The starting design is a nanobody directed at HisH, the glutaminase subunit of bacterial imidazole glycerol phosphate synthase. Every statement here about binding rests on computed models of the complex, and neither structures nor outcomes have been measured.

Target: MMIAIIDYNSGNVGSVKNAVERLGFECIVTANAKMILEAEKVIFPGQGRAGSSMEQMKATGLDKVIKSIKNPFLGICLGMQLLSDFSEEDSTKGLSVIEGSVERLDVDLKVPHIGWNKVSLRKIDPLMKGVQDGSFFYFAHSYYFKAKLQNEVAVTNYGRCFASVVHKDNFYGVQFHPEKSGSSGEQLLNNFLNL

Starting nanobody: QVQLQESGGGLVQAGGSLRLSCAASGQTSSILLVGWFRQAPGKEREFVALIIWKTGNTYYADSVQGRFTISRDNAETTVYLQMNSLKPEDTAVYYCAAVLTNDTNTKVLYAYWGQGTQVTVSS

A model of the two together, with the target as the first chain:
């Protein structure tokens, strides 16, 4: 089984790579279309800003390659948010593979939302198998995905309630960082890698 | 080992049409996708169109959607870019690029590139 971890501009995906390898899976960090298209699972970790990320992907057509993927795909943090139709960050049109928009956290709490917080399950989903309702995950974000209810797997409260896990077709997204979320994060990653 | 060669460029009046060809030669394994790119003077190279070989699905940059069509021949050794309703803004060197099943370079989206063909659209 080959797992592709998309890295198109930085090489800063070591934590995700290490987490996958600790679970006993072979993976490759790549921007190459062959490796992405042939991979049995694809992970798209997020870093940086929505605008520059989409601009870089559009310049090469990587956005179209991602949209063509039929195998399981996991977007992490920014990678989840880019699955949306639109992000307020840099007024960015997303990949439009999961309906909804990304909006800035406008709450009476510290922004960015940084730290451990609960994830509340809204429906049964293979990604969350063995993850208890109310389990804690590590968050670090200033924007949130306002998703359609049918695509919301789990939610989190931080001054407002937002989608922390989304799923539509072969595309999964998590707002938190499972690679930094201890045993709950490892369980989620293991579930994804065994789909 | 694989070589890509573009042809079909030239001078055309605004509103006109051109068809570009990208021929693959040499020892080729199965093609996974082919893309067209362009680079205008003083600008970065930008995506134009791609075709996914296995499915035949085609995708286009917003700026060319509805005007350009990517296709392939029956022998699947030549890829075309039909460019209609051309505008002066389409003036650029056009490149084809390919992804093959034997590609080992992990750091680039497309490992194989042609030399380019000039398209000039006069007003």
């Amino acid at each position: 089984m080959m797992i592709a971890i998309i890295d198109y501009n930085s090489g800063n995906v070591g934590s995700v790579k290490n987490a996958v390898e600790r679970l006993g899976f072979e993976c490759i960090v790549t921007a190459n279309a062959k490796m992405i298209l042939e991979a049995e699972k694809v992970i798209f970790p997020g870093q940086g800003r929505a605008g520059s990320s989409m601009e870089q992907m559009k310049a090469t057509g990587l956005d179209k390659v991602i949209k063509s993927i039929k195998n399981p795909f996991l977007g992490i943090c920014l990678g989840m948010q880019l699955l949306s139709d639109f992000s307020e960050e840099d007024s960015t049109k997303g990949l439009s593979v999961i309906e909804g928009s990304v909006e800035r956290l406008d709450v009476d709490l510290k922004v960015p939302h940084i730290g451990w917080n609960k994830v509340s399950l809204r429906k049964i989903d293979p990604l969350m198998k063995g993850v208890q309702d109310g389990s804690f995950f590590y968050f670090a974000h200033s924007y949130y995905f306002k998703a359609k209810l049918q695509n919301e797997v789990a939610v989190t409260n931080y001054g407002r309630c937002f989608a922390s896990v989304v799923h539509k077709d072969n595309f999964y997204g998590v707002q938190f960082h499972p690679e930094k979320s201890g045993s709950s994060g490892e369980q989620l990653l293991n579930n994804f890698l065994n789909l | 080992q694989v070589q890509l060669q573009e042809s079909g460029g030239g001078l055309v009046q605004a509103g006109g049409s051109l068809r570009l060809s990208c021929a693959a030669s040499g020892q080729t394994s199965s093609i996974l996708l082919v893309g067209w790119f362009r680079q205008a003077p003083g600008k970065e190279r930008e995506f134009v169109a791609l075709i996914i070989w296995k499915t035949g699905n085609t995708y286009y940059a917003d700026s060319v959607q509805g005007r350009f069509t990517i296709s392939r021949d029956n022998a699947e050794t030549t890829v075309y870019l039909q460019m209609n309703s051309l505008k002066p803004e389409d003036t650029a060197v056009y490149y084809c690029a390919a992804v093959l099943t034997n590609d080992t370079n992990t750091k680039v989206l497309y490992a194989y590139w042609g030399q380019g063909t000039q398209v000039t659209v006069s007003s």

Numbering runs sequentially along each chain, with no antibody scheme. The nanobody's CDR3 lies along target residues Ile28 to Met35, held largely by hydrogen bonds involving the backbone, and reaches across to target Thr60 and Leu62. Framework residues Phe37 and Phe47 also cover target Thr60, while CDR2 rests against target Lys64 and Ser68. Each mutant is compared with the parent, meaning the best design up to that point.

The first substitution is D103S in CDR3. Binder Asp103 hydrogen-bonds to target Asn32, and meets target Lys34 through both packing and a backbone hydrogen bond. Predicted binding is greatly reduced. The mutant has no reliable placement on the target, so its contacts cannot be read. Serine is shorter and uncharged, and a carboxylate may be valuable beside the positive lysine.

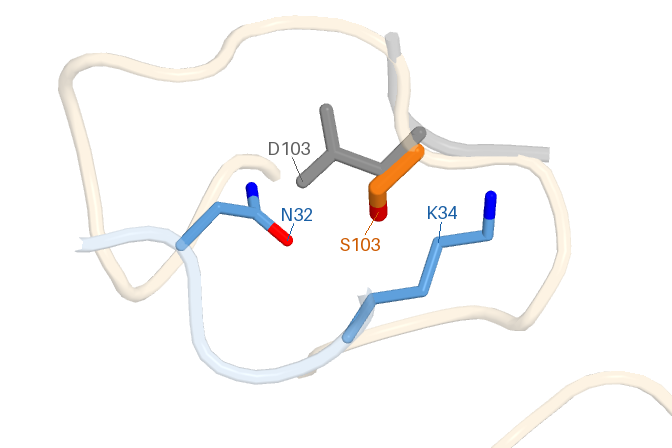
D103S beside target Asn32 and Lys34, with the old side chain gray, the new one orange and target residues blue. In every panel, a dashed line is a polar contact in that particular model; the text goes by what most predictions agree on, which may be fewer bonds.

I52F and D103Q come together, replacing a CDR2 isoleucine that lies against target Ser68 and the same aspartate. Predicted affinity is far lower, again without a trustworthy pose. The phenyl ring could be too bulky, but loss of the aspartate may be explanation enough.

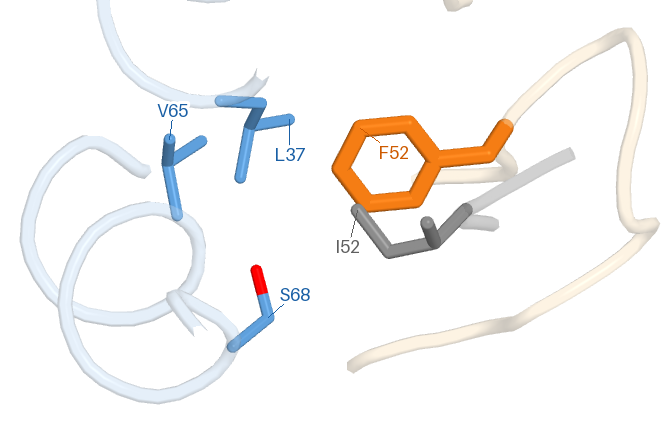
I52F with target Leu37, Val65 and Ser68.

The next mutant pairs D103N with V108L, where the binder's valine makes a backbone hydrogen bond to target Asn32. Predicted binding falls sharply, and the complex cannot be modelled with confidence. Asparagine keeps the shape of aspartate without its charge, which fits a role for that charge, although the leucine may contribute. The starting design remains the parent.

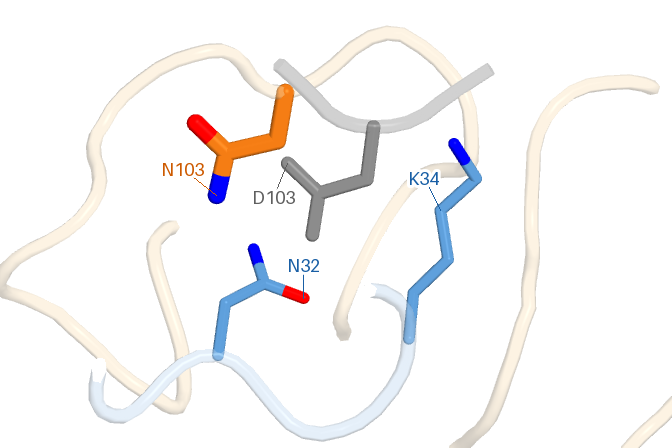
D103N with target Asn32 and Lys34.

L33V shortens a CDR1 residue that only grazes target Ala33, Leu37 and Val65, while Y110W enlarges a CDR3 residue that hydrogen-bonds to the backbone of target Thr60. Predicted affinity is higher, and both substitutions are kept. Binder Val33 just brushes target Leu37, and Trp110 preserves the bond to Thr60, as its indole NH would allow. Elsewhere, binder Tyr60 gains a backbone hydrogen bond to target Lys64, and binder Asp62 a salt bridge with target Lys93. Binder Leu109 gains packing against target Asn32 but loses its backbone bond to Ala33. The nanobody seems to settle a little differently, and neither substitution can be credited alone.

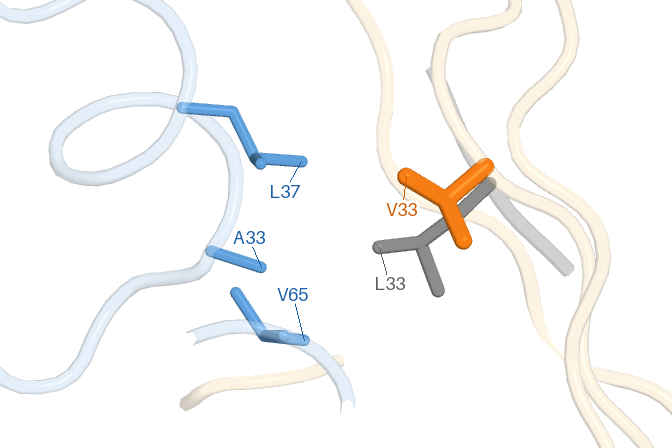
L33V with target Ala33, Leu37 and Val65.

A111S adds a hydroxyl to a CDR3 residue with no stable target contact. Predicted binding is greatly improved, making this mutant the parent. The serine makes only a marginal contact with target Asn32, and binder Leu109 now also meets target Gly61. These changes are small for such a gain, though a hydroxyl near the asparagine's amide could help steady the loop.

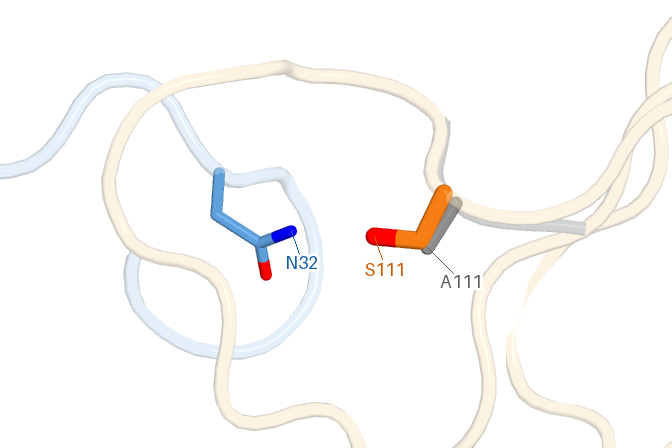
A111S with target Asn32.

V108T exchanges a methyl for a hydroxyl on the binder residue whose backbone bonds to target Asn32. The result is higher predicted affinity, and the threonine is carried forward. The backbone bond persists, and binder Leu109 extends its packing to target Val65. Binder Thr101 loses its backbone bond to target Lys34, Asp103 its bond to target Asn32, and Thr106 its contact with target Met35, so none of these appears indispensable. A polar side chain may simply suit a position that does no packing against the target.

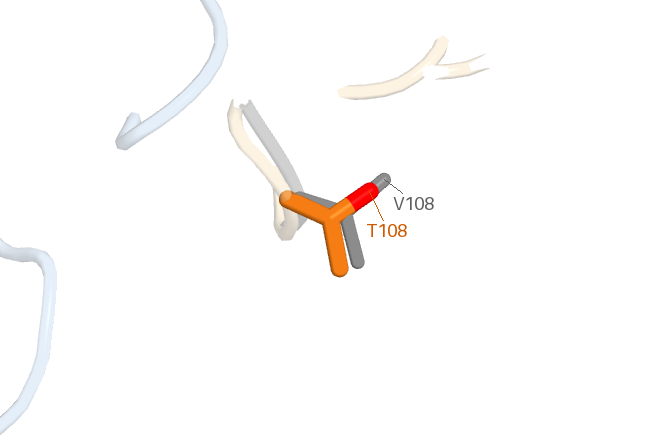
V108T, with no target residue near enough to be drawn.

In CDR1, L32F replaces a leucine that sits against target Lys34 and Leu37. Predicted binding is reduced. The ring keeps both contacts and adds target Glu38, and binder Thr106 regains target Met35. However, binder Leu50, Ile52 and Val99 lose their packing against target Lys64, Ser68 and Ala33, respectively. The larger side chain probably props the nanobody away from the rest of the site.

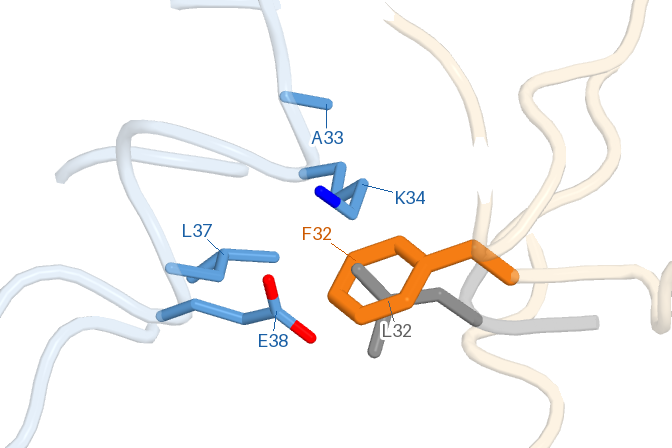
L32F with target Ala33, Lys34, Leu37 and Glu38.

T106P alters a CDR3 threonine that packs against target Ile28 and makes backbone hydrogen bonds to Thr30 and Ala31. Predicted affinity is much lower. Proline retains both bonds but packs against target Thr30 and Met35 instead of Ile28. Binder Thr101 and Asp103 recover hydrogen bonds, while Ser111 loses one that it makes to target Asn32 in the current parent. The rigid ring likely shifts how the loop lies along the target's strand.

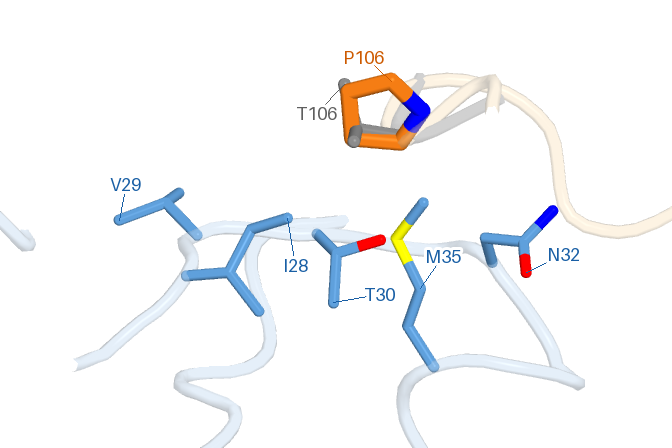
T106P with target Ile28, Val29, Thr30, Asn32 and Met35.

L100I rearranges a CDR3 side chain that scarcely reaches target Lys34. A large drop in predicted affinity follows. Isoleucine has the same faint contact, and binder Asp103 regains its bond to target Asn32, so the contacts do not account for the loss. Branching next to the backbone may disturb the loop's shape.

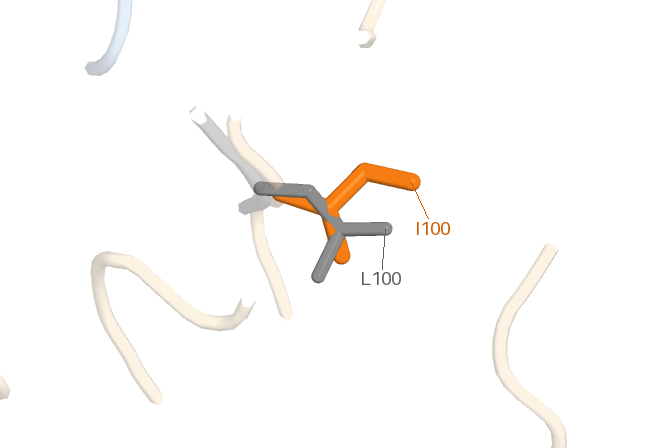
L100I, with no target residue close enough to show.

T108S removes a methyl from the binder threonine that bonds through its backbone to target Asn32. Predicted binding is essentially unchanged, and the parent stays. The bond survives, and binder Leu32 picks up target Glu38. Since serine matches threonine and threonine improves on valine, the hydroxyl seems to matter more than the branching.

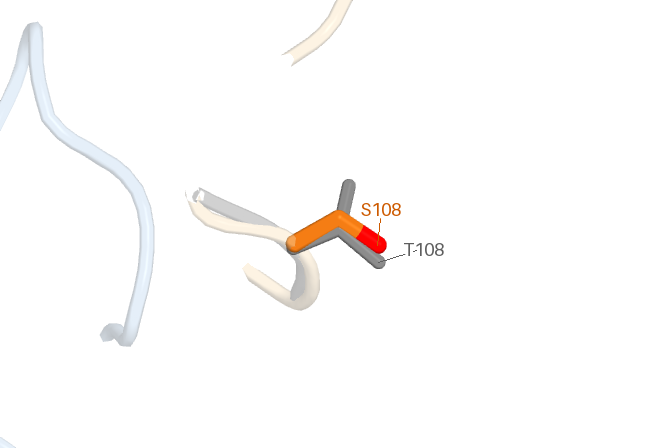
T108S, with no target residue in drawing range.

L109P changes a central CDR3 residue. In this parent the leucine packs against target Asn32, Ala33, Thr60, Gly61, Leu62 and Val65, and its backbone is again bonded to that of Ala33. Predicted affinity is lower. Proline keeps the bond but packs only against target Thr60 and Leu62. Binder Leu32 and Val33 gain contacts with target Glu38 and Leu37, while Phe47 loses target Thr60. Proline's constrained backbone may be a poor fit here, beyond any cost of its smaller size.

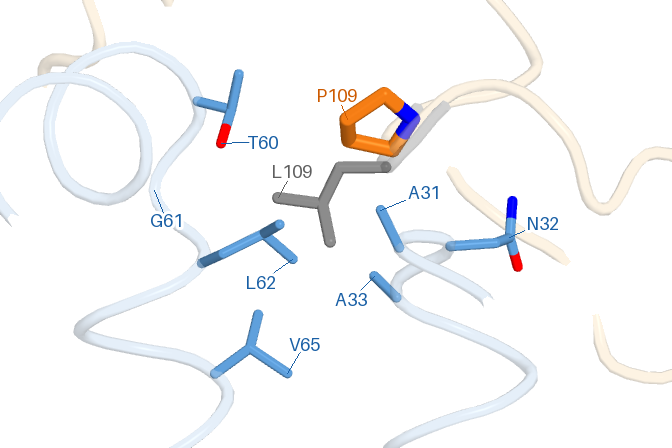
L109P with target Ala31, Asn32, Ala33, Thr60, Gly61, Leu62 and Val65.

D103S and L109W together replace the aspartate, which now only packs against target Lys34, and that same leucine. Predicted binding is severely reduced, with no dependable pose. Tryptophan may overfill the hollow, but D103S alone has the same effect on the starting design, so this says little about position 109.

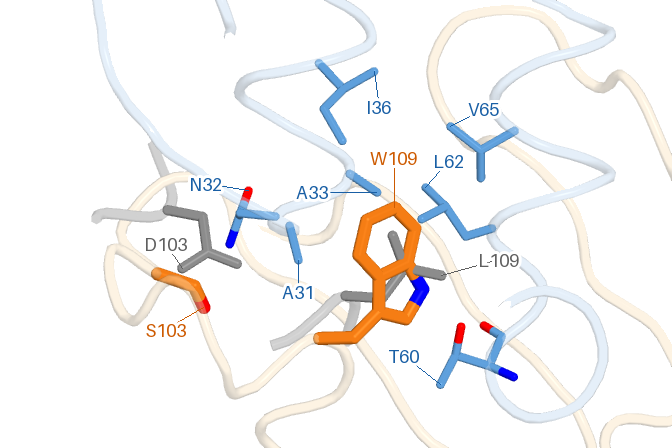
L109W and D103S with target residues including Asn32, Ala33, Ile36, Thr60, Leu62 and Val65.

L100Q puts a polar side chain in place of the binder leucine at the fringe of target Lys34. Predicted affinity is about the same, and the substitution is not kept. Glutamine also hardly touches the lysine, although binder Thr101 and Asp103 regain backbone bonds to it and Leu32 meets target Glu38. Like leucine and unlike isoleucine, glutamine is unbranched at the beta carbon, suggesting that shape counts for more than hydrophobicity here.

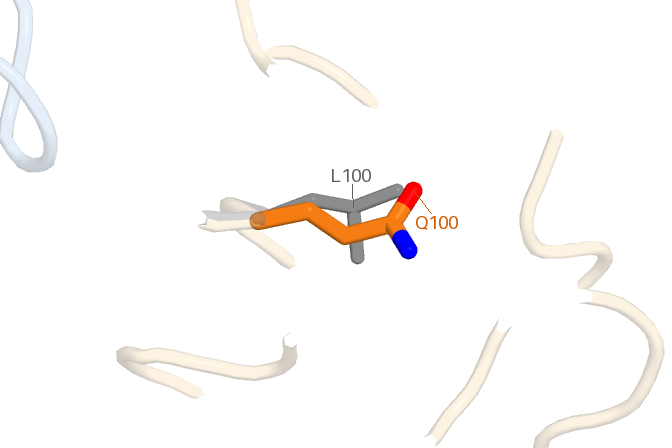
L100Q, with no target residue nearby to draw.

T106A and K107R change adjacent CDR3 residues, the threonine on target Ile28, Thr30 and Ala31 and a lysine that just skims Ala31. Predicted binding is greatly reduced. Alanine keeps the backbone bonds but trades target Ile28 for Met35, and arginine remains peripheral. Binder Asp103 regains its bond to target Asn32, Ser111 loses its own, and Leu109 leaves target Val65. The resemblance to T106P points toward loss of the threonine, though the arginine cannot be excluded.

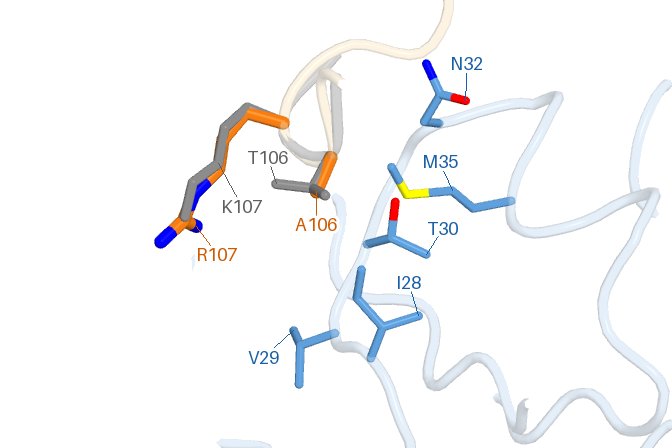
T106A and K107R with target Ile28, Val29, Thr30, Asn32 and Met35.

W53F trims a CDR2 residue with no consistent target contact, and L109V shortens the leucine lying between target Ala33, Thr60, Leu62 and Val65. Predicted binding is improved, and both are adopted. Binder Phe53 stays clear of the target. Val109 keeps the backbone bond to target Ala33 and packs against a smaller patch of Ala31, Thr60 and Leu62. Binder Thr101 and Asp103 recover backbone bonds to target Lys34 and Leu32 meets Glu38, while binder Tyr60 loses its bond to target Lys64. Valine may let the loop sit closer without proline's constraint, but its effect cannot be separated from that of W53F.

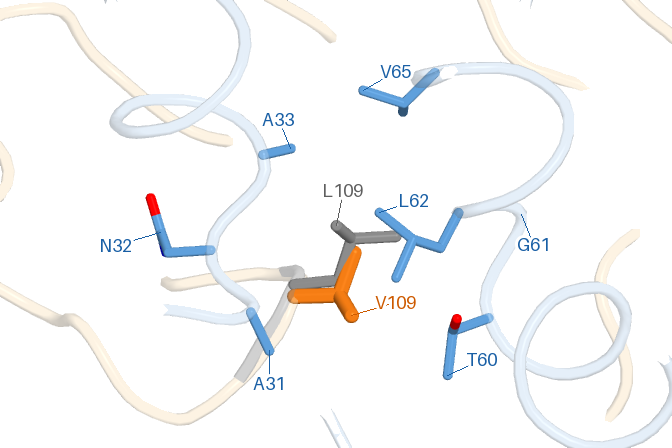
L109V with target Ala31, Asn32, Ala33, Thr60, Gly61, Leu62 and Val65.

This mutant is the best design overall, carrying L33V, W53F, V108T, L109V, Y110W and A111S. Its interface is modelled with confidence, and its predicted affinity is far higher than that of the starting design.

Final nanobody: QVQLQESGGGLVQAGGSLRLSCAASGQTSSILVVGWFRQAPGKEREFVALIIFKTGNTYYADSVQGRFTISRDNAETTVYLQMNSLKPEDTAVYYCAAVLTNDTNTKTVWSYWGQGTQVTVSS

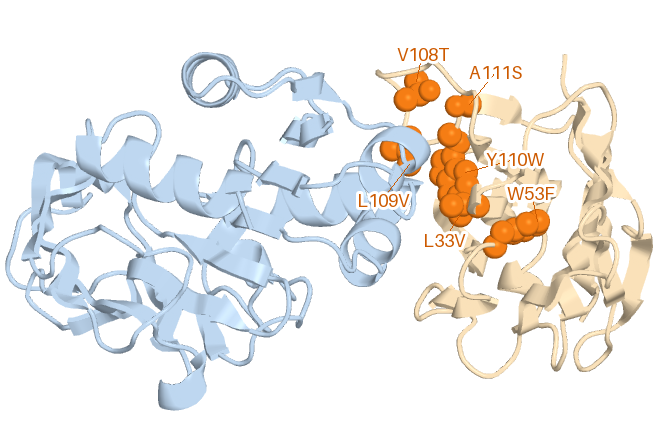
The final complex, with the target pale blue, the nanobody pale orange and side chains that differ from the start as orange spheres.

The predictions favor a CDR3 that follows target Thr30 to Lys34 through backbone hydrogen bonds, with binder Asp103 beside target Lys34 and Thr106 against target Ile28. They favor small hydroxyl side chains near target Asn32: serine at binder position 111, and threonine or serine at 108. Position 109 suits valine or leucine against target Thr60 and Leu62, and 110 accommodates an aromatic hydrogen-bond donor facing the backbone of Thr60. Binder Phe37, Phe47, Leu50 and Tyr59 cover target Thr60, Lys64 and Ser68 in both the starting and final designs, though they remain untested. The predictions argue against replacing binder Asp103 or Thr106, and against proline at 109, isoleucine at 100 or phenylalanine at 32. Added contacts alone are a poor guide on this surface, where the shape and seating of CDR3 appear to matter more.